# Tuning a minibinder for biotin carboxyl carrier protein

The target is the biotin carboxyl carrier protein of acetyl-CoA carboxylase.

Target sequence: MSQQPSQHTIQAPFPGVFYRRPAPDQAPFVEPGQRVEADTVIGLIEVMKQFCELKAEAAGTIVSIEVEDEAVVEAGQPLAILETAP

Starting binder: QSVFAQFVEVVAREKTKEAMIDFMREHLGDKEFNRYFTLFFKAWKEKDYDEALRVLEEALGGDKAAVEKLLLYIAENGDPESGRIILARLRAQ

Folding the sequences together gives this model.
């Protein structure tokens, strides 16, 4: 049976500045190839110096990060692609 | 009242991250709100304070009191340097 992996796009819930890492000198929250759970923090979105944790919201494996660290993002903008098991 | 004007009222009244975030999630489908907010954040990140002020004034239909409310929130609760600079430029007009 041919298995077709499902891709789930993790989108920005609101406009802001996207951060891949908890601090400038630390490793990113996640990397492509990394397994995540629904409650795994994949980044931060900053709005007016207020930081909100962005969670994967689904279990799976990170395929790609779609935006640069510190990029301004719009609501609905793809941030990461997650591959979920069929 | 525009969605951006509603946003300013909520932020100025509640003064919490949660209230700001909840409002933004509820209105993520409003294209005009998202456009102005994105333009404002881009100008702010680039420290283009004249552009940041222009965007806020346009988004709020020239309502300087509403612009001032938002800038006071930013100066007090977020980014004092940027908030105070933009506020000073508003008040110089």
């Amino acid at each position: 049976m041919s298995q077709q992996p499902s891709q789930h796009t993790i989108q920005a819930p609101f406009p802001g500045v996207f951060y891949r890492r908890p601090a400038p000198d630390q490793a990113p929250f996640v990397e492509p190839g990394q397994r995540v759970e629904a409650d795994t923090v994949i980044g931060l979105i900053e709005v007016m110096k207020q930081f909100c944790e962005l969670k994967a919201e689904a279990a799976g494996t990170i395929v790609s990060i779609e935006v640069e660290d510190e990029a301004v993002v719009e609501a609905g903008q793809p941030l990461a692609i997650l591959e979920t098991a069929p | 009242q525009s969605v951006f004007a509603q946003f300013v009222e909520v932020v100025a009244r509640e003064k919490t991250k949660e209230a700001m975030i909840d409002f933004m999630r509820e209105h993520l489908g409003d294209k005009e709100f998202n456009r102005y907010f994105t333009l404002f954040f881009k100008a702010w990140k680039e420290k283009d304070y004249d552009e940041a002020l222009r965007v806020l004034e346009e988004a709020l239909g020239g309502d300087k009191a509403a612009v001032e409310k938002l800038l006071l929130y930013i100066a007090e609760n977020g980014d004092p340097e940027s908030g105070r600079i933009i506020l000073a430029r508003l008040r110089a007009q």

All structures and outcomes here are computed predictions, and none has been tested by experiment.

## A binder loop and helices 2 and 3

Trial 1 swaps the binder's loop residue Asp79 to Gln. The starting design, our first reference, has no reliable placement on the target, so Asp79 has no assignable partners. Is predicted binding preserved, improved, or reduced?

Result: Reduced. The variant cannot be placed reliably either, so contacts offer no explanation. Asp79 stays.

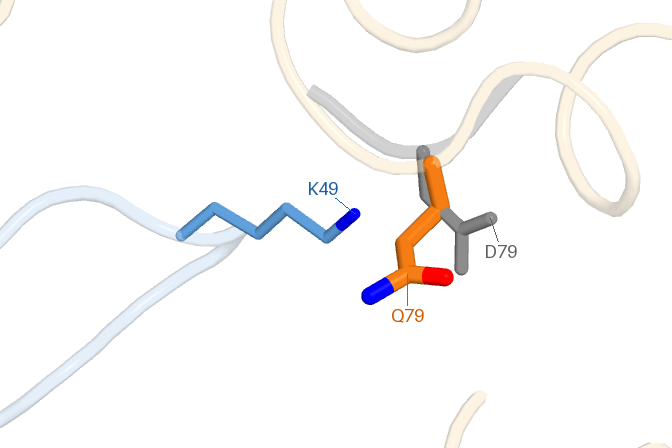
Asp79 to Gln near target Lys49, with the old binder laid onto the new pose, the old side chain gray, the new one orange and the target's residues blue. These views use one predicted model apiece and draw its polar contacts as dashes; the text counts only contacts that most of the models share.

Trial 2 swaps Phe37 to Met in helix 3, where the old contacts are equally uncertain. Does this reduce the binder's predicted affinity?

Result: No, it leaves it about as is. Met37 only grazes target Pro15, apparently too little to matter, and the reference is unchanged.

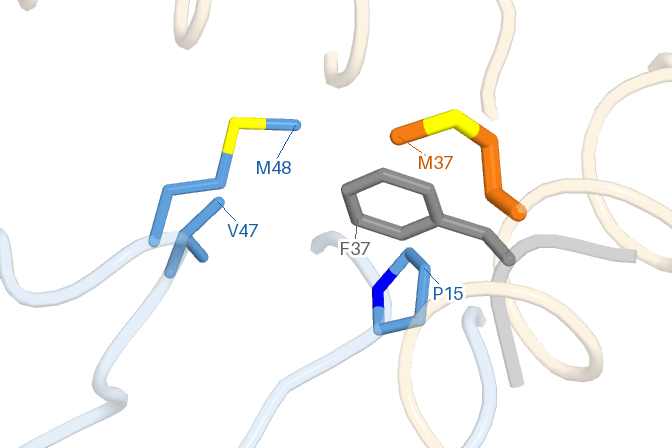
Phe37 to Met, with target Pro15, Val47 and Met48.

Trial 3 swaps Ile21 to Phe in helix 2, again with no dependable picture of what the old residue touches. A quick check on the prediction: gain, loss, or wash?

Result: A large gain. Phe21 nestles against target Phe14, Val47, Gln50, Phe51 and Cys52. A broad, flat ring probably fills this mostly hydrophobic patch in a way that the smaller, branched isoleucine cannot. This variant becomes the reference.

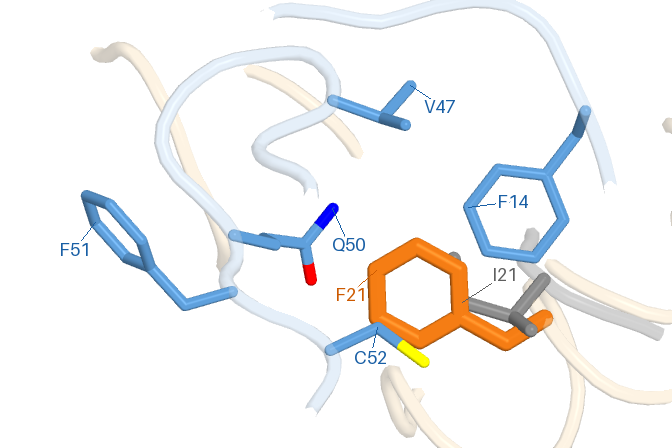
Ile21 to Phe, with target Phe14, Val47, Gln50, Phe51 and Cys52.

Trial 4 pairs Leu28 to Ala, in a loop, with Phe37 to Met. Leu28 rests on target Ala75, and Phe37 on target Pro15, Val47 and Met48. Would the pair tighten or loosen the modelled grip?

Result: Tighten it, and both swaps join the reference. Ala28 just brushes target Pro13 and Ala75, while Met37 keeps only Pro15. Binder Phe41 gains target Val47, although binder Lys42 loses its salt bridge to target Glu74 and binder Trp44 leaves target Met48. Smaller side chains may let the binder settle differently, but neither swap can take the credit alone.

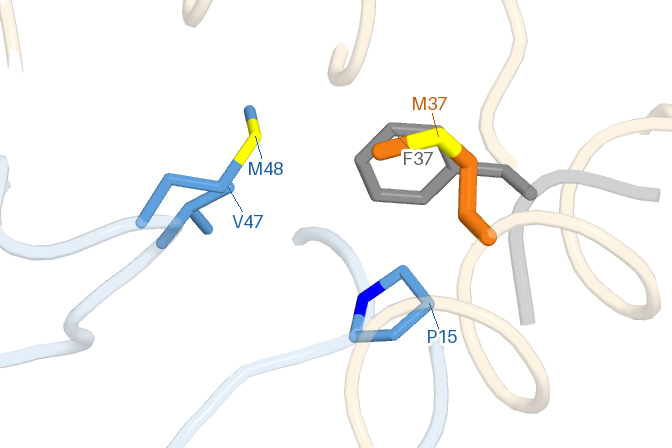
Phe37 to Met in the paired variant, with target Pro15, Val47 and Met48.

## Around target Phe14 and Pro15

Trial 5 combines Phe21 to Tyr with Ala28 to Leu. Phe21 occupies its patch between target Phe14 and Phe51, and Ala28 skims target Pro13 and Ala75. Before this pair goes on an order sheet, is it expected to hurt binding?

Result: Yes, predicted binding suffers badly, and neither swap is kept. Tyr21 touches target Pro13, Phe14 and Cys52 but not Val47, Gln50 or Phe51, while Leu28 presses on Pro13 and Ala75. Binder Arg25 trades target Phe14 for a salt bridge to Glu57. The added hydroxyl may be hard to bury, displacing the ring, though the second swap clouds that reading.

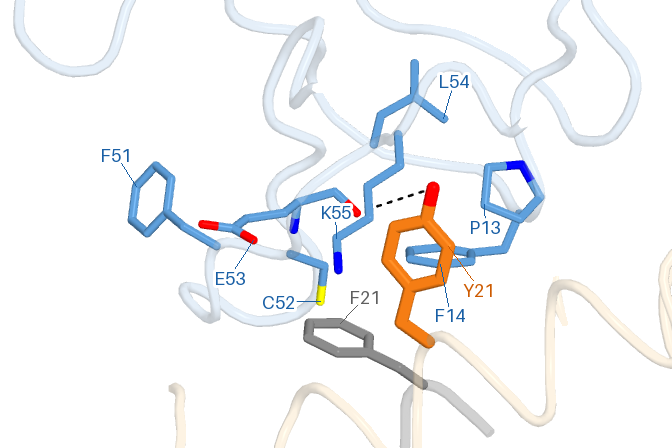
Phe21 to Tyr, with target residues including Pro13, Phe14, Phe51 and Cys52.

Trial 6 joins Phe21 to Asp with Ile74 to Val. Phe21 holds the same patch, while Ile74, in helix 5, leans on target Met48. Would this variant be a stronger or a weaker candidate for binding?

Result: Much weaker, the prediction suggests, so the reference stands. Asp21 scarcely reaches target Phe14 and Cys52, and binder Lys17 loses its hydrogen bond to the backbone of target Phe51. Val74 still meets Met48. A short, charged side chain in a greasy site is the likelier cause, though it is not tested alone.

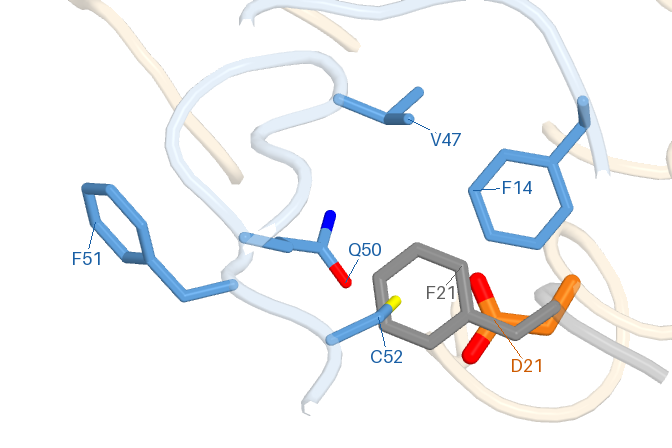
Phe21 to Asp, with target Phe14, Val47, Gln50, Phe51 and Cys52.

Trial 7 swaps Asn34 to Leu in helix 3, where the asparagine lies against target Pro15 and Ala75. Is computed binding preserved, improved, or reduced?

Result: Preserved. Leu34 touches the same two residues, and binder Trp44 regains target Met48. This spot seems to accept either a polar or a nonpolar side chain of this size. The reference keeps Asn34.

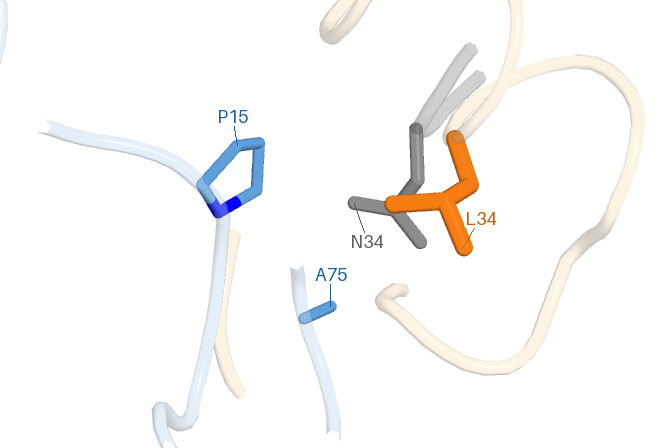
Asn34 to Leu, with target Pro15 and Ala75.

## The target's Met48 loop and nearby strands

Trial 8 swaps Met20 to His in helix 2. The methionine lies along target Val47, Met48 and Gln50. Does the swap reduce predicted affinity?

Result: Yes, it reduces it. His20 retains only a glancing contact with target Gln50. A flexible, nonpolar chain can probably follow this surface better than a rigid, more polar ring, and Met20 stays.

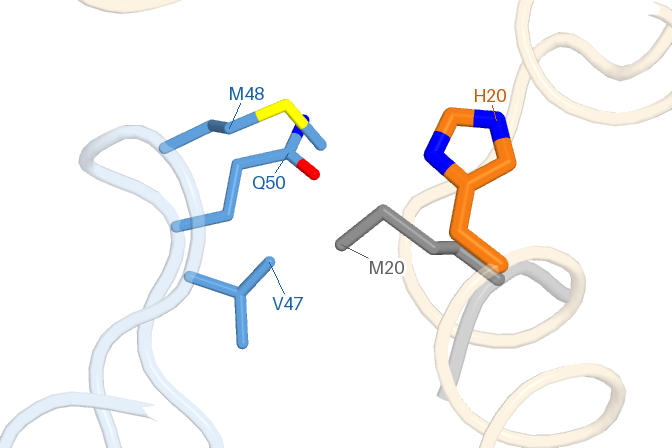
Met20 to His, with target Val47, Met48 and Gln50.

Trial 9 swaps Lys45 to Arg in helix 3, where the lysine rests on target Val17 and Val72. In the prediction, is that a gain, a loss, or a wash?

Result: A large loss, so Lys45 stays. The binder no longer has a trustworthy placement, leaving no new contacts to read. Both residues are positive, so shape may be the issue: lysine's slim chain might fit against the valines where arginine's broad tip does not.

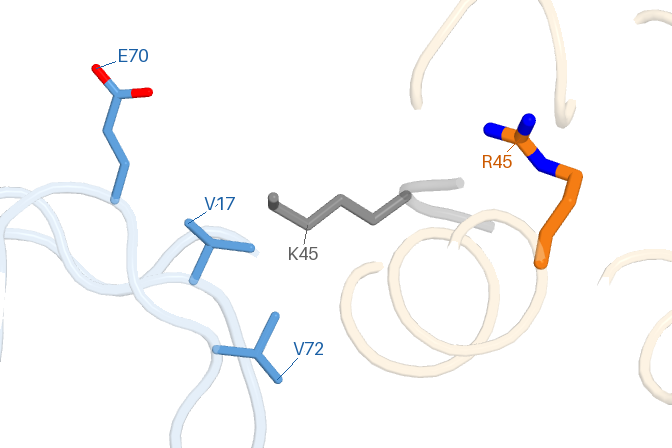
Lys45 to Arg, with the variant laid onto the earlier design's pose beside target Val17, Glu70 and Val72.

Trial 10 swaps Ile74 to Met, at the helix 5 contact with target Met48. Would this tighten or loosen the predicted grip?

Result: Neither, likely. Met74 keeps that contact, and binder Leu70 joins it. Either hydrophobic side chain seems adequate here, and the reference retains Ile74.

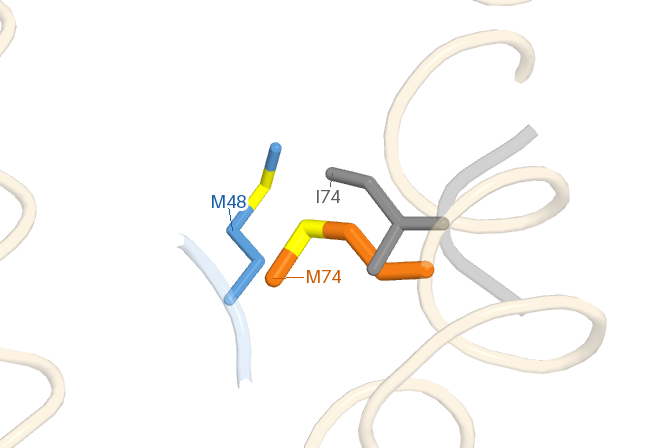
Ile74 to Met, with target Met48.

Trial 11 makes two swaps in helix 2, Lys17 to Met and Phe21 to Gln. Lys17 touches target Gln50 and hydrogen bonds to the backbone of target Phe51, both part of the patch under Phe21. If you were about to order this variant, should you expect binding to suffer?

Result: Yes, predicted binding falls sharply, and both swaps are dropped. Met17 contacts target Met48 and Gln50 without the hydrogen bond, and Gln21 keeps only target Phe14. Binder Tyr73 also loses its hydrogen bond to target Gln50. Removing the ring and the lysine's donor group could each contribute.

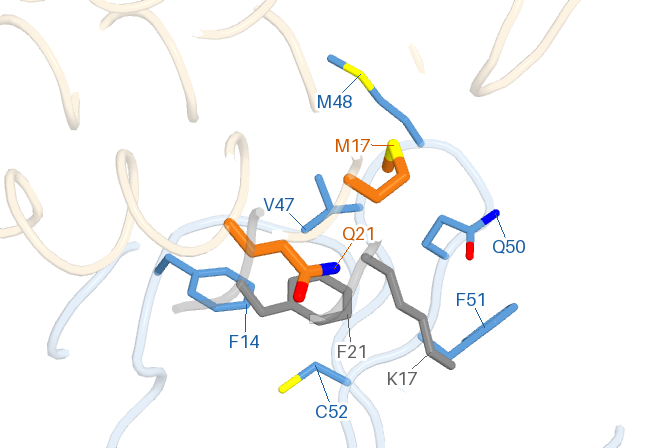
Phe21 to Gln and Lys17 to Met, with target Phe14, Val47, Met48, Gln50, Phe51 and Cys52.

Trial 12 swaps Asp79 to Ile. In the current reference, this loop aspartate sits against target Lys49 and forms a salt bridge with it. Would the variant be a stronger or a weaker candidate?

Result: Weaker, by prediction, and Asp79 remains. Ile79 still touches Lys49 but cannot pair with its charge. The backbone of binder Asn77 gains a hydrogen bond to target Gln50, while binder Lys17 and Tyr73 lose their hydrogen bonds to the target. Since uncharged glutamine also fares worse here, the negative charge probably helps.

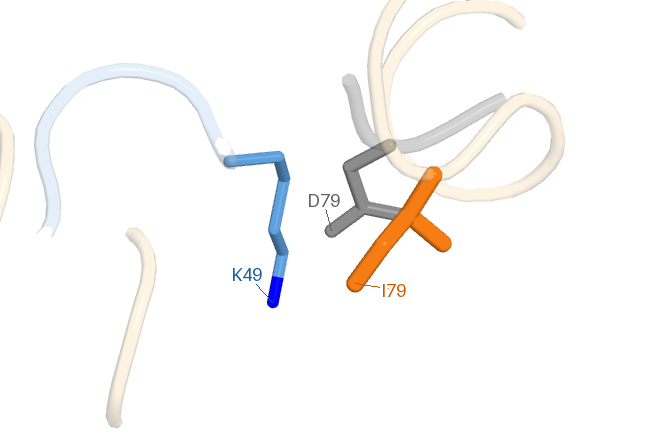
Asp79 to Ile near target Lys49, with the old binder laid onto the new pose.

## Facing target Val47

Trial 13 swaps Phe41 to Ile in helix 3. The ring lies on target Gly16 and Val47. Is modelled binding preserved, improved, or reduced?

Result: Greatly improved, making this the new reference. Ile41 keeps both contacts and adds target Pro15, while binder Trp44 comes to rest on target Met48. Glycine has no side chain, so the binder meets the target's backbone here, and a more compact residue may let helix 3 sit closer.

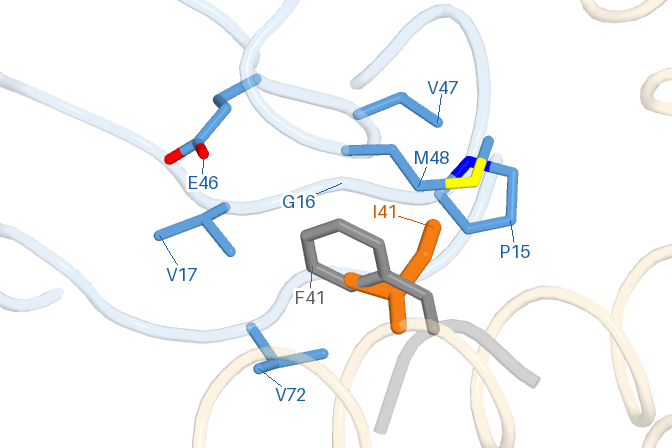
Phe41 to Ile, with target residues including Pro15, Gly16, Val47 and Met48.

Trial 14 swaps Phe21 to Leu on its own. The ring still contacts target Phe14, Val47, Gln50, Phe51 and Cys52. Does leucine reduce the computed affinity?

Result: Yes, it reduces it, and Phe21 stays. Leu21 reaches only target Phe14, and binder Tyr73 parts from target Gln50. New contacts elsewhere, including binder Phe7 and Met37 on target Met48, do not compensate. Being hydrophobic seems insufficient at position 21 without the ring's reach and flat shape.

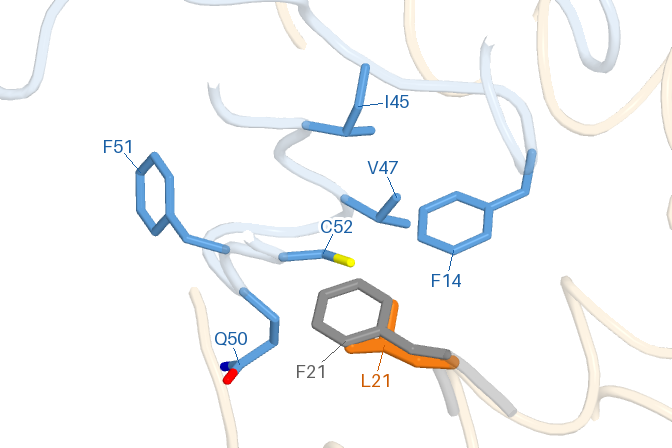
Phe21 to Leu, with target Phe14, Ile45, Val47, Gln50, Phe51 and Cys52.

## Binder helix 5 and helices 2 and 3

Trial 15 swaps Ala65 to Glu in helix 5, where the alanine makes no lasting contact with the target. What is your call on the prediction: gain, loss, or wash?

Result: A wash. Glu65 finds no steady partner either, presumably because it lies away from the interface. The reference keeps Ala65.

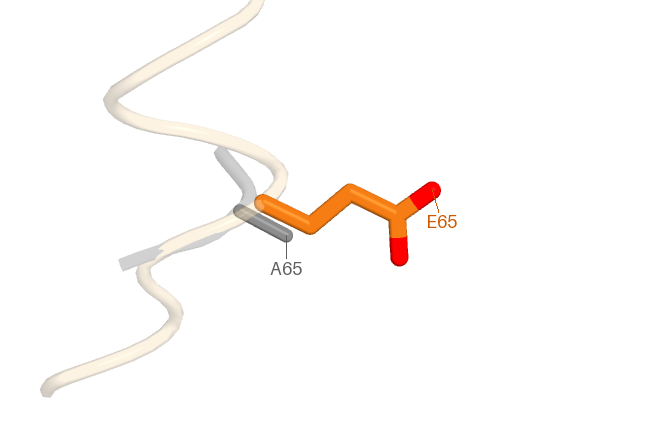
Ala65 to Glu, with no target residue close enough to be drawn.

Trial 16 swaps Gly78 to Gln at the end of helix 5. The glycine lightly brushes target Met48, Lys49 and Gln50. Would the swap tighten or loosen the modelled grip?

Result: Probably neither, and Gly78 stays. Gln78 settles against target Met48 and Gln50, and binder Lys42 reaches target Val72, but binder Tyr73 loses both its packing and its hydrogen bond with Gln50. The gains and losses may simply cancel.

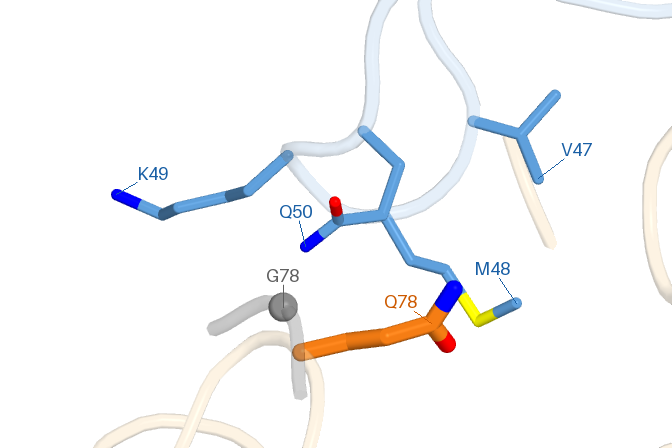
Gly78 to Gln, with target Val47, Met48, Lys49 and Gln50.

Trial 17 combines Met24 to Arg in helix 2 with Phe40 to Leu in helix 3. Met24 touches target Phe14 and Val47, and Phe40 touches target Met48. Before ordering it, would you expect this pair to hurt binding?

Result: Yes, predicted binding suffers, and neither swap is kept. Arg24 holds on to target Phe14 and hydrogen bonds to the backbone of Pro15, but gives up Val47. Leu40 still meets target Met48, and binder Ile41 and Lys42 gain target Val72. The cost could come from putting a charge beside the hydrophobic patch, from shrinking position 40, or from both.

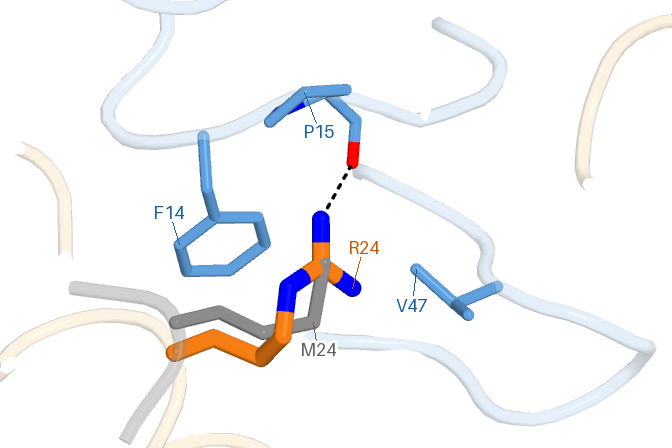
Met24 to Arg, with target Phe14, Pro15 and Val47.

## The interface as a whole

The best design is the reference from trial 13, which ranks far above the start and has a confidently predicted interface. It carries Ile21 to Phe, Leu28 to Ala, Phe37 to Met and Phe41 to Ile.

Final binder: QSVFAQFVEVVAREKTKEAMFDFMREHAGDKEFNRYMTLFIKAWKEKDYDEALRVLEEALGGDKAAVEKLLLYIAENGDPESGRIILARLRAQ

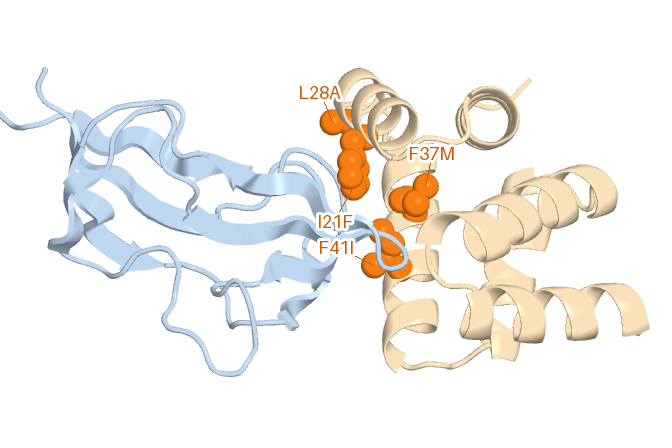
The whole final complex, with the target pale blue, the binder pale orange and the side chains that differ from the start as orange spheres.

The predictions favor a closely fitted hydrophobic surface built around phenylalanine at binder position 21, facing target Phe14, Val47, Gln50, Phe51 and Cys52. Flexible, nonpolar methionines at binder positions 20 and 24 flank it. On helix 3, they favor a compact isoleucine at 41 over target Pro15, Gly16 and Val47, and lysine at 45 against target Val17. Binder Phe40, Trp44 and Ile74 supply nonpolar cover for target Met48.

Around this core, the best design keeps hydrogen bonds from binder Lys17 to the backbone of target Phe51 and from binder Tyr73 to target Gln50, though neither residue is tested alone. Aspartate is favored at binder position 79 beside target Lys49, even though the final model shows only packing there. Binder positions 34, 65, 74 and 78 each tolerate the single swap tried.

The predictions argue against histidine at 20, phenylalanine at 41, arginine at 45 and an uncharged residue at 79. At 21, they disfavor isoleucine and leucine and, on the less direct evidence of paired swaps, polar or charged side chains. Above all, they favor matching shape to site: an aromatic ring at 21, and a smaller, branched side chain at 41.